User: A tryptophan at the start of a helix marks this site on the target, a protein containing DUF1016. What makes a minibinder suit it?

Target: MLMNNNEYLDLVQTIKQEIQQAQYKATLSVNKELIMLYYNIGKIINEHKSWGNKFIENLAADIKLSFPNAKGYSVRNLKYMSKFASTYPDEQFVQTVSAQIPWSHNVAILDKVKGEKQREWYIRKTAENGWSHNVLIHQIESGLYERQAIADKISNFEIKNKK

Starting binder: SLHEIALREFKKGNNPFLLQVLFGIDDPLEAAKLVAFIHKRIKSKESKKILIALFFWAVSDVGAEEYDKAEDYLMKHGVKLVQ

This is the structural model for those sequences.
């Protein structure tokens, strides 16, 4: 069966799309690896909470013995991993939404944002606008989500009443 | 120098090596200086995104004050942190 020029060009376009998608996934994969690692550690911690308060302290010490040059596994950060996993029970949400931004930004959102819709909104706005950690915190503390909801209602009212 | 070795290995795609170098730097500001050094000497937007993600990994467990100093340094040196 012979392939004509149009079939070849379609094949080339398909291959180009595959290359572009793989390149995009490769640039995201480093942050996603970290976010998913911390999510999985948090799930493990949450599955063993009956082991008491010293479990996280012992785990931090044992990780440091095994990986003395690695960073990220303090008692404080392990507690954030636990909170992260309990806050976001849907792994698909973490893979596709939380993984768009750095861990430090996710931590700020855990600390300062209580609503599920608000957390997703701030994650997406951070990624869209390239907010620094300081800018993200300022936007949360100024109530941007709530102010944007009010501004959207005013804009829609103005559009609806224009002639 | 360590900066030049880190740059060479990062250009080869050796992300685990750069992550280990960044882990070995205790001061987040000094890690930011290495990241700025590399960022200035590469052109690929994709490589810059990878570099920045490795930085965020290396400083994922620092206090907010130290984190913000390092982030400010990078921004002042033309590094866009979230794309």
């Amino acid at each position: 069966m012979l392939m004509n020029n149009n079939e070849y060009l379609d094949l080339v376009q398909t291959i180009k799309q595959e290359i572009q998608q793989a390149q995009y996934k490769a640039t995201l994969s480093v942050n996603k690896e970290l976010i998913m690692l911390y999510y999985n550690i948090g799930k493990i911690i949450n599955e063993h909470k009956s082991w008491g308060n010293k479990f996280i302290e012992n785990l931090a010490a044992d990780i440091k013995l095994s990986f003395p040059n690695a960073k990220g596994y303090s008692v404080r950060n392990l507690k954030y991993m636990s909170k992260f996993a309990s806050t976001y029970p849907d792994e698909q949400f973490v893979q596709t939404v939380s993984a768009q931004i750095p861990w430090s930004h996710n931590v700020a959102i855990l600390d300062k944002v209580k609503g599920e819709k608000q957390r997703e909104w701030y994650i997406r706005k951070t990624a869209e606008n390239g907010w620094s950690h300081n800018v993200l915190i300022h936007q949360i503390e100024s109530g941007l989500y709530e102010r944007q909801a009010i501004a959207d209602k005013i804009s829609n009212f103005e559009i609806k009443n224009k002639k | 120098s360590l900066h030049e070795i880190a740059l060479r290995e990062f250009k080869k795609g050796n992300n685990p090596f750069l992550l280990q170098v960044l882990f070995g730097i205790d001061d987040p500001l000094e890690a930011a200086k290495l990241v700025a050094f590399i960022h200035k000497r590469i052109k690929s937007k994709e490589s810059k995104k990878i570099l920045i993600a490795l930085f965020f990994w290396a400083v994922s467990d620092v206090g907010a004050e130290e984190y913000d100093k390092a982030e400010d340094y990078l921004m002042k040196h033309g590094v866009k942190l979230v794309q």

Advisor: The structures and effects here come from computation, not experiment. That tryptophan is target W103, which meets binder S60. Each mutant alters the binder and is compared with the best design so far.

User: Binder W57 packs on target V30 and L34, while K80 has no steady contact. How does W57→V/K80→N affect binding strength?

Advisor: Predicted strength increases greatly, and both mutations carry forward. V57 packs on target L28 and L34, and binder P16 gains target A26, although binder D26 loses its salt bridge to target K71. A smaller side chain may settle better among the leucines, but neither mutation is tested alone.

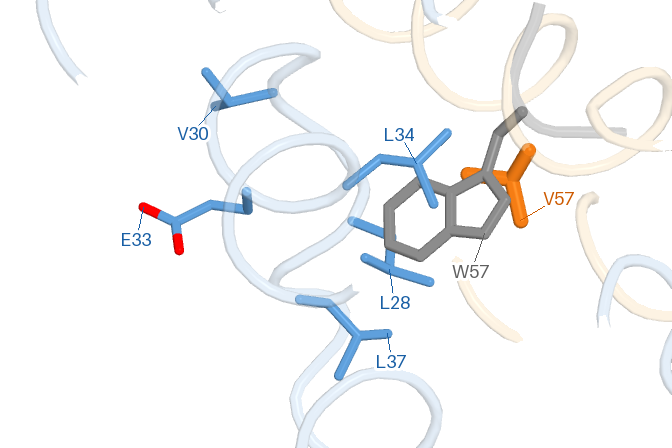
W57→V near target L28, V30 and L34, with the old side chain gray, the new orange and the target blue. Throughout, dashed lines are the polar contacts of just the one model drawn; the text counts only contacts that most of the models share.

User: L54 grazes target L28 and S29. What does L54→F do to affinity?

Advisor: It lowers predicted affinity sharply. The ring only brushes L28, and binder P16 loses target A26. The bulk may shift the binder.

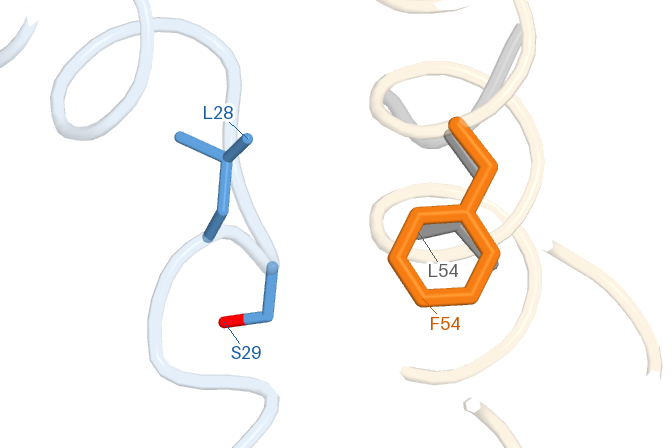
L54→F beside target L28 and S29.

User: E71 packs on target S132 and hydrogen-bonds to the H133 backbone. How would you classify E71→Y?

Advisor: Strongly affinity-reducing in the model, with no reliable pose. Tyrosine probably cannot replace the carboxylate's bond to that backbone.

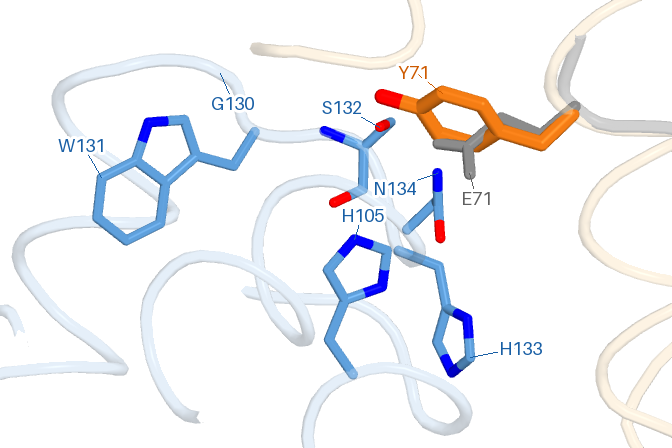
E71→Y laid onto the earlier pose, near target S132 and H133.

User: A53 rests on target S29 and V30; Y67 hydrogen-bonds to target S104 and packs on it and H133. Which way does A53→R/Y67→L move binding?

Advisor: Far downward, by prediction, leaving the placement uncertain. Arginine may crowd the interface, and leucine lacks tyrosine's ring and hydroxyl. Either could be responsible.

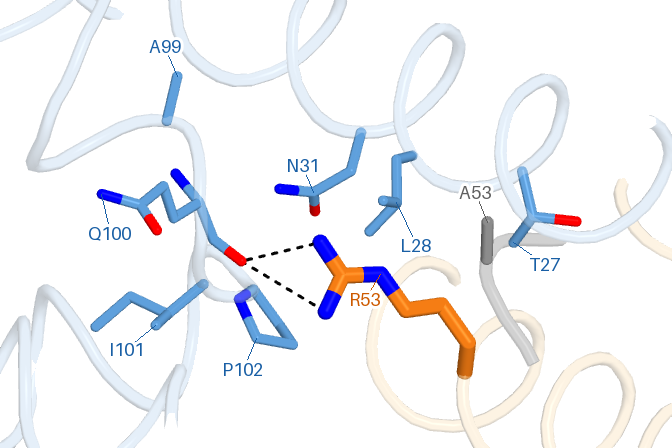
A53→R near target T27, L28 and N31.

User: S60 hydrogen-bonds to target Y38 and, through its backbone, W103. Does S60→F/E71→L, which also removes E71's bond to target H133, tighten or loosen the complex?

Advisor: It greatly loosens the modelled complex, and no dependable pose emerges. Two hydrogen-bonding side chains become hydrophobic, which likely strands their polar partners.

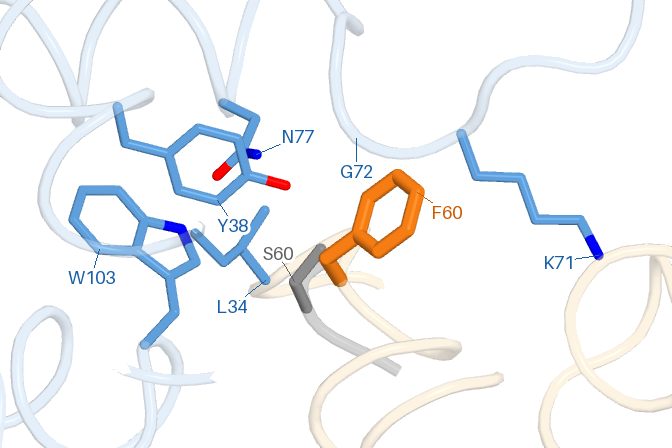
S60→F near target Y38, N77 and W103.

User: Is binding diminished with E71→K, at that same contact with target S132 and H133?

Advisor: Yes, severely in the prediction, with no trustworthy pose. Lysine is polar but cannot accept a hydrogen bond from a backbone NH, suggesting that polarity alone is insufficient.

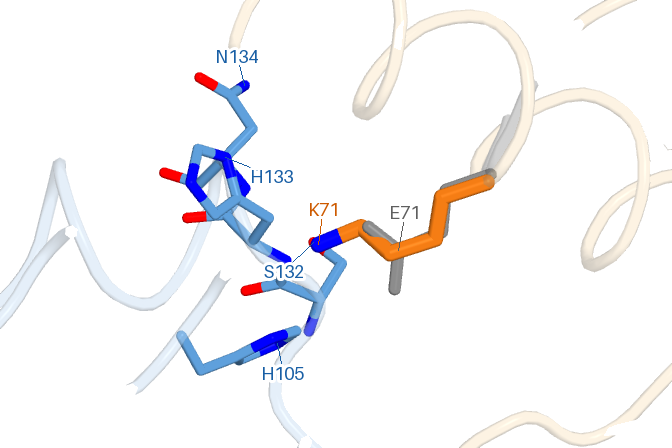
E71→K laid onto the earlier pose, near target S132 and H133.

User: What is the impact of A53→G, where alanine packs on target S29 and V30?

Advisor: Predicted binding strength increases, so G53 is kept. It only skims target L28 and S29, and binder P16 loses target A26. Removing the methyl may ease a tight fit, though the contacts show no gain.

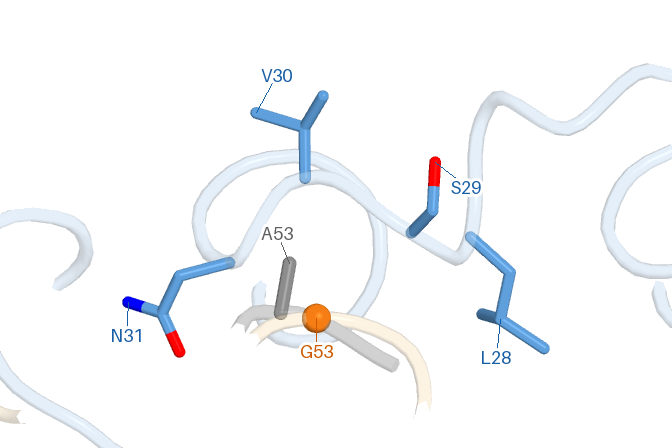
A53→G beside target L28, S29 and V30.

User: F23 packs on target N69, A70 and K71, and Y67 on target S104 and H133. What does F23→L/Y67→Q do to affinity?

Advisor: Computed affinity plunges, and the binder has no convincing placement. Both rings probably supply broad packing surfaces, but their shares cannot be separated here.

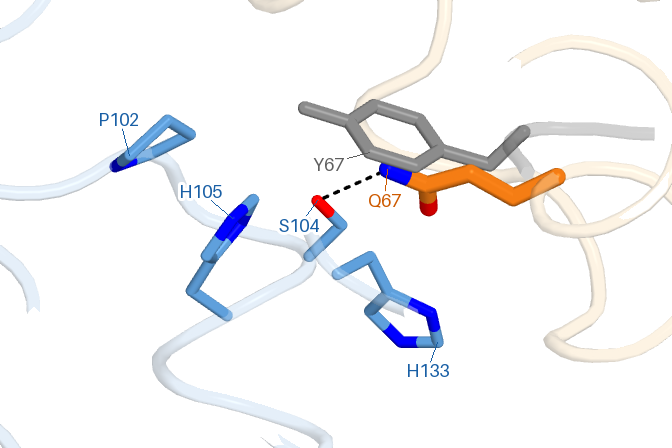
Y67→Q near target S104 and H133.

User: V57 sits against target L28 and L34. Is V57→M enhancing, reducing or neutral?

Advisor: Neutral in the model, so valine stays. Methionine keeps L34 and trades L28 for target Q23, suggesting that either aliphatic side chain fits.

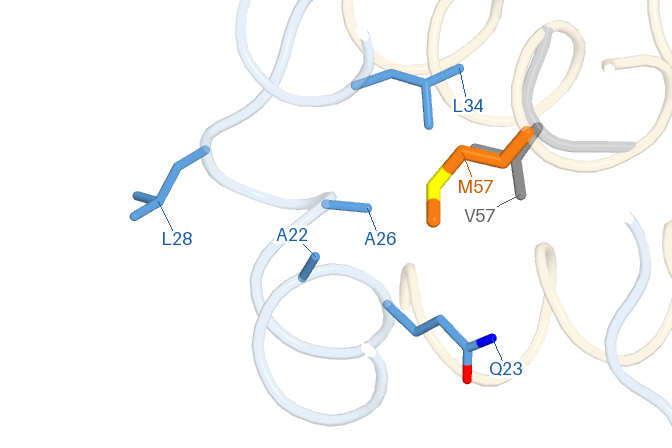
V57→M among target Q23, L28 and L34.

User: V62 brushes target R76, and V82 packs on target P102, H105, T126 and G130. Which direction does binding take with V62→W/V82→M?

Advisor: Downward, as modelled. W62 still hardly reaches R76, M82 loses H105 and T126, and binder I25 loses its backbone bond to target K71. Compact valine may fill the hollow at 82 better, though W62 could contribute.

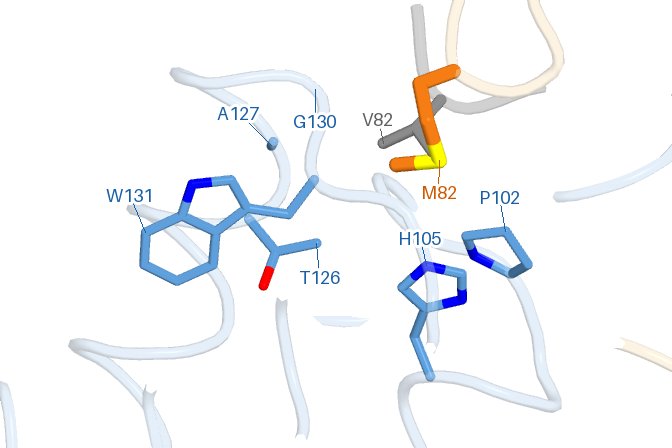
V82→M near target P102, H105, T126 and G130.

User: Does S60→F alone, replacing the serine bonded to target Y38, tighten or loosen the complex?

Advisor: The modelled complex loosens greatly and has no reliable pose. This mutation suffices without E71→L, probably because it removes the hydroxyl and forces a ring into a small space.

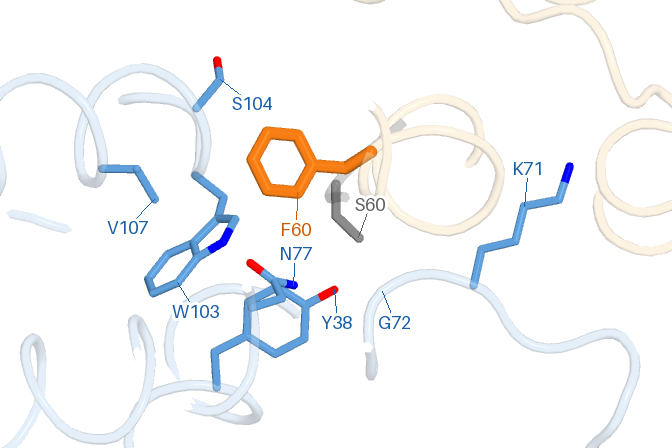
S60→F among target Y38, N77 and W103.

User: D61 hydrogen-bonds to target S74 and forms a salt bridge with R76, while E71 holds the target H133 backbone. Is binding diminished with D61→P/E71→A?

Advisor: Yes, heavily by prediction, with the pose unresolved. Both carboxylates vanish, and proline may distort the loop. Other E71 replacements are damaging alone, so D61's share is unknown.

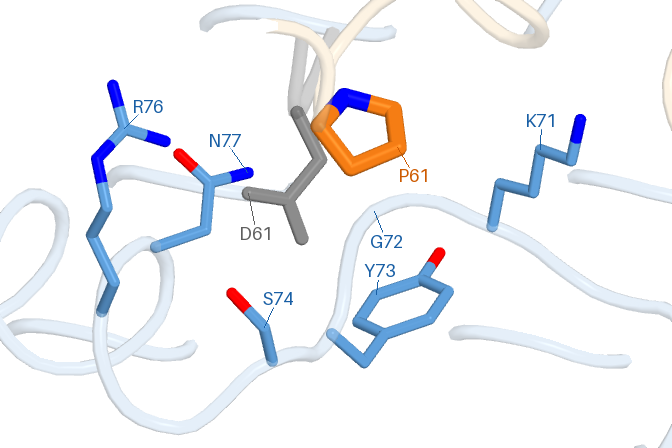
D61→P laid onto the earlier pose, near target S74 and R76.

User: How does F23→I affect binding strength, given the ring's contacts with target N69, A70 and K71?

Advisor: Predicted strength decreases. Isoleucine keeps the packing and backbone bond to K71 but loses N69 and A70, apparently covering less of this loop.

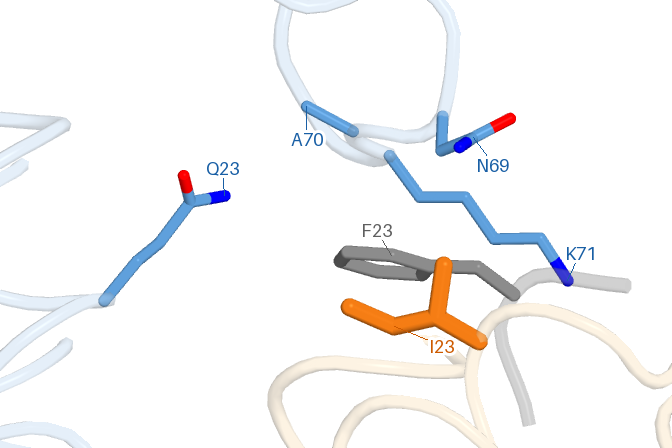
F23→I beside target N69, A70 and K71.

User: F56 packs on target N31 and P102. What does F56→Q do to affinity?

Advisor: It raises predicted affinity, and Q56 is kept. Glutamine retains P102 and gives up N31. An amide may suit this partly polar spot, but no new contact explains the gain.

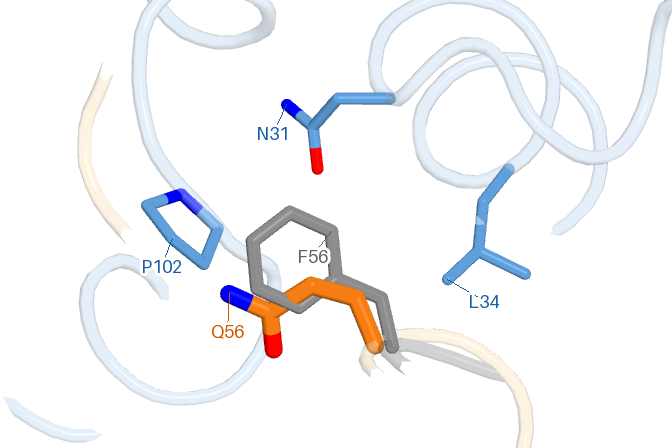
F56→Q near target N31 and P102.

User: L81 only grazes target P102. How would you classify L81→Q?

Advisor: Strongly affinity-reducing, as computed. Glutamine grazes P102 too, so the contacts offer no explanation. Leucine might support the binder's own fold.

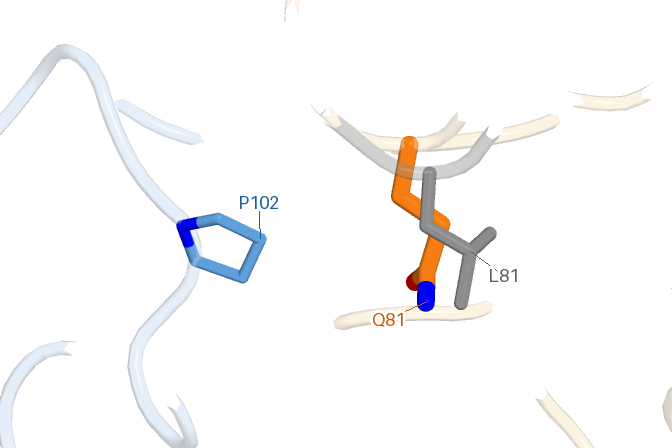
L81→Q beside target P102.

User: F23 covers target N69 through K71, and A64 brushes target H133. Which way does F23→L/A64→K move binding?

Advisor: Steeply downward in the prediction. K64 packs on target H133 and I137 and hydrogen-bonds to N134, but L23 keeps only target K71, and binder I50, L54 and V57 lose packing. The new contacts seemingly cannot offset those losses, whichever mutation causes them.

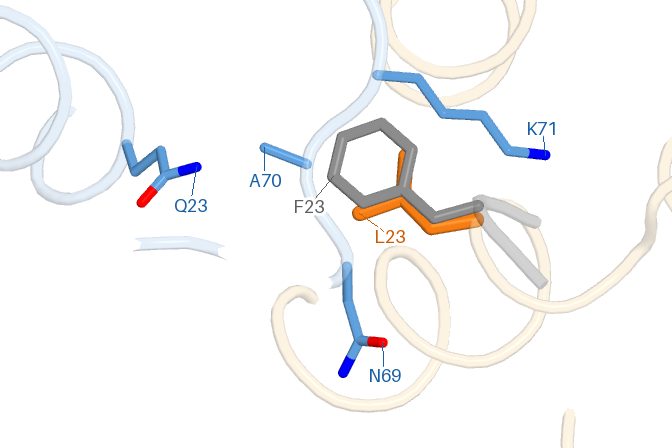
F23→L near target N69, A70 and K71.

User: P16 skims target Y24, and L19 skims target Q23. Does P16→M/L19→F tighten or loosen the complex?

Advisor: It loosens the modelled complex greatly. M16 reaches target T27, but F19 finds no steady partner. Binder F23 loses target N69, and binder S60 its backbone bond to target W103, so the added bulk may displace nearby contacts.

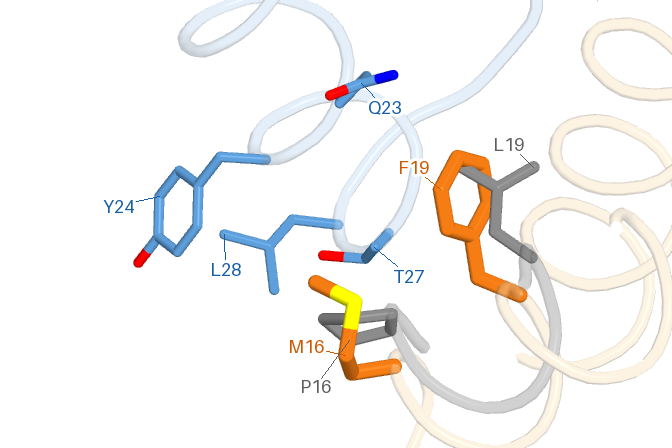
P16→M/L19→F near target Q23, Y24 and T27.

User: G53 lightly touches target S29, as L81 does target P102. Is binding diminished with G53→P/L81→M?

Advisor: Yes, predicted binding falls. P53 packs on target V30 and N31, while M81 still grazes P102. Binder S60 loses its backbone bonds to target N77 and W103, and binder D61 its bond to the target Y73 backbone. Proline may bend the helix leading into that loop, though M81 could matter too.

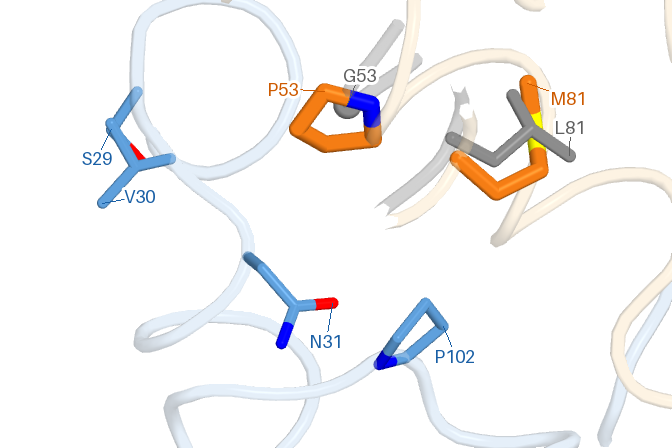
G53→P/L81→M near target V30, N31 and P102.

User: Which design comes out best, and what does this target want?

Advisor: The best carries A53→G/F56→Q/W57→V/K80→N. It has a confidently modelled interface and is predicted to bind far better than the starting design.

Final binder: SLHEIALREFKKGNNPFLLQVLFGIDDPLEAAKLVAFIHKRIKSKESKKILIGLFQVAVSDVGAEEYDKAEDYLMKHGVNLVQ

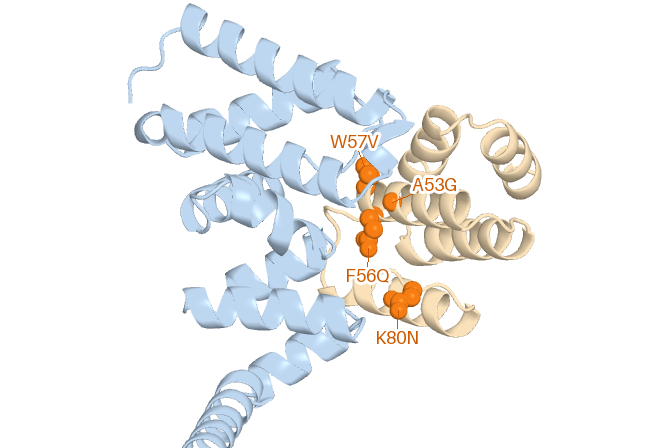
The final complex, with the target pale blue, the binder pale orange and the changed side chains as orange spheres.

The predictions favor a small hydroxyl at binder 60 for target Y38, a carboxylate at binder 71 for the target H133 backbone, and an aromatic ring at binder 23 across target N69 to K71. They also favor retaining binder D61 by target S74 and R76, Y67 by target S104 and H133, and V82 by target P102, though those three change only in paired mutations.

Along the binder helix facing target L28 to L34, they favor modest side chains: glycine at 53, leucine at 54, glutamine at 56, and valine or methionine at 57. Avoid bulky rings at 54 and 60, loss of the acid at 71, and glutamine in place of L81, however slight that residue's contact looks.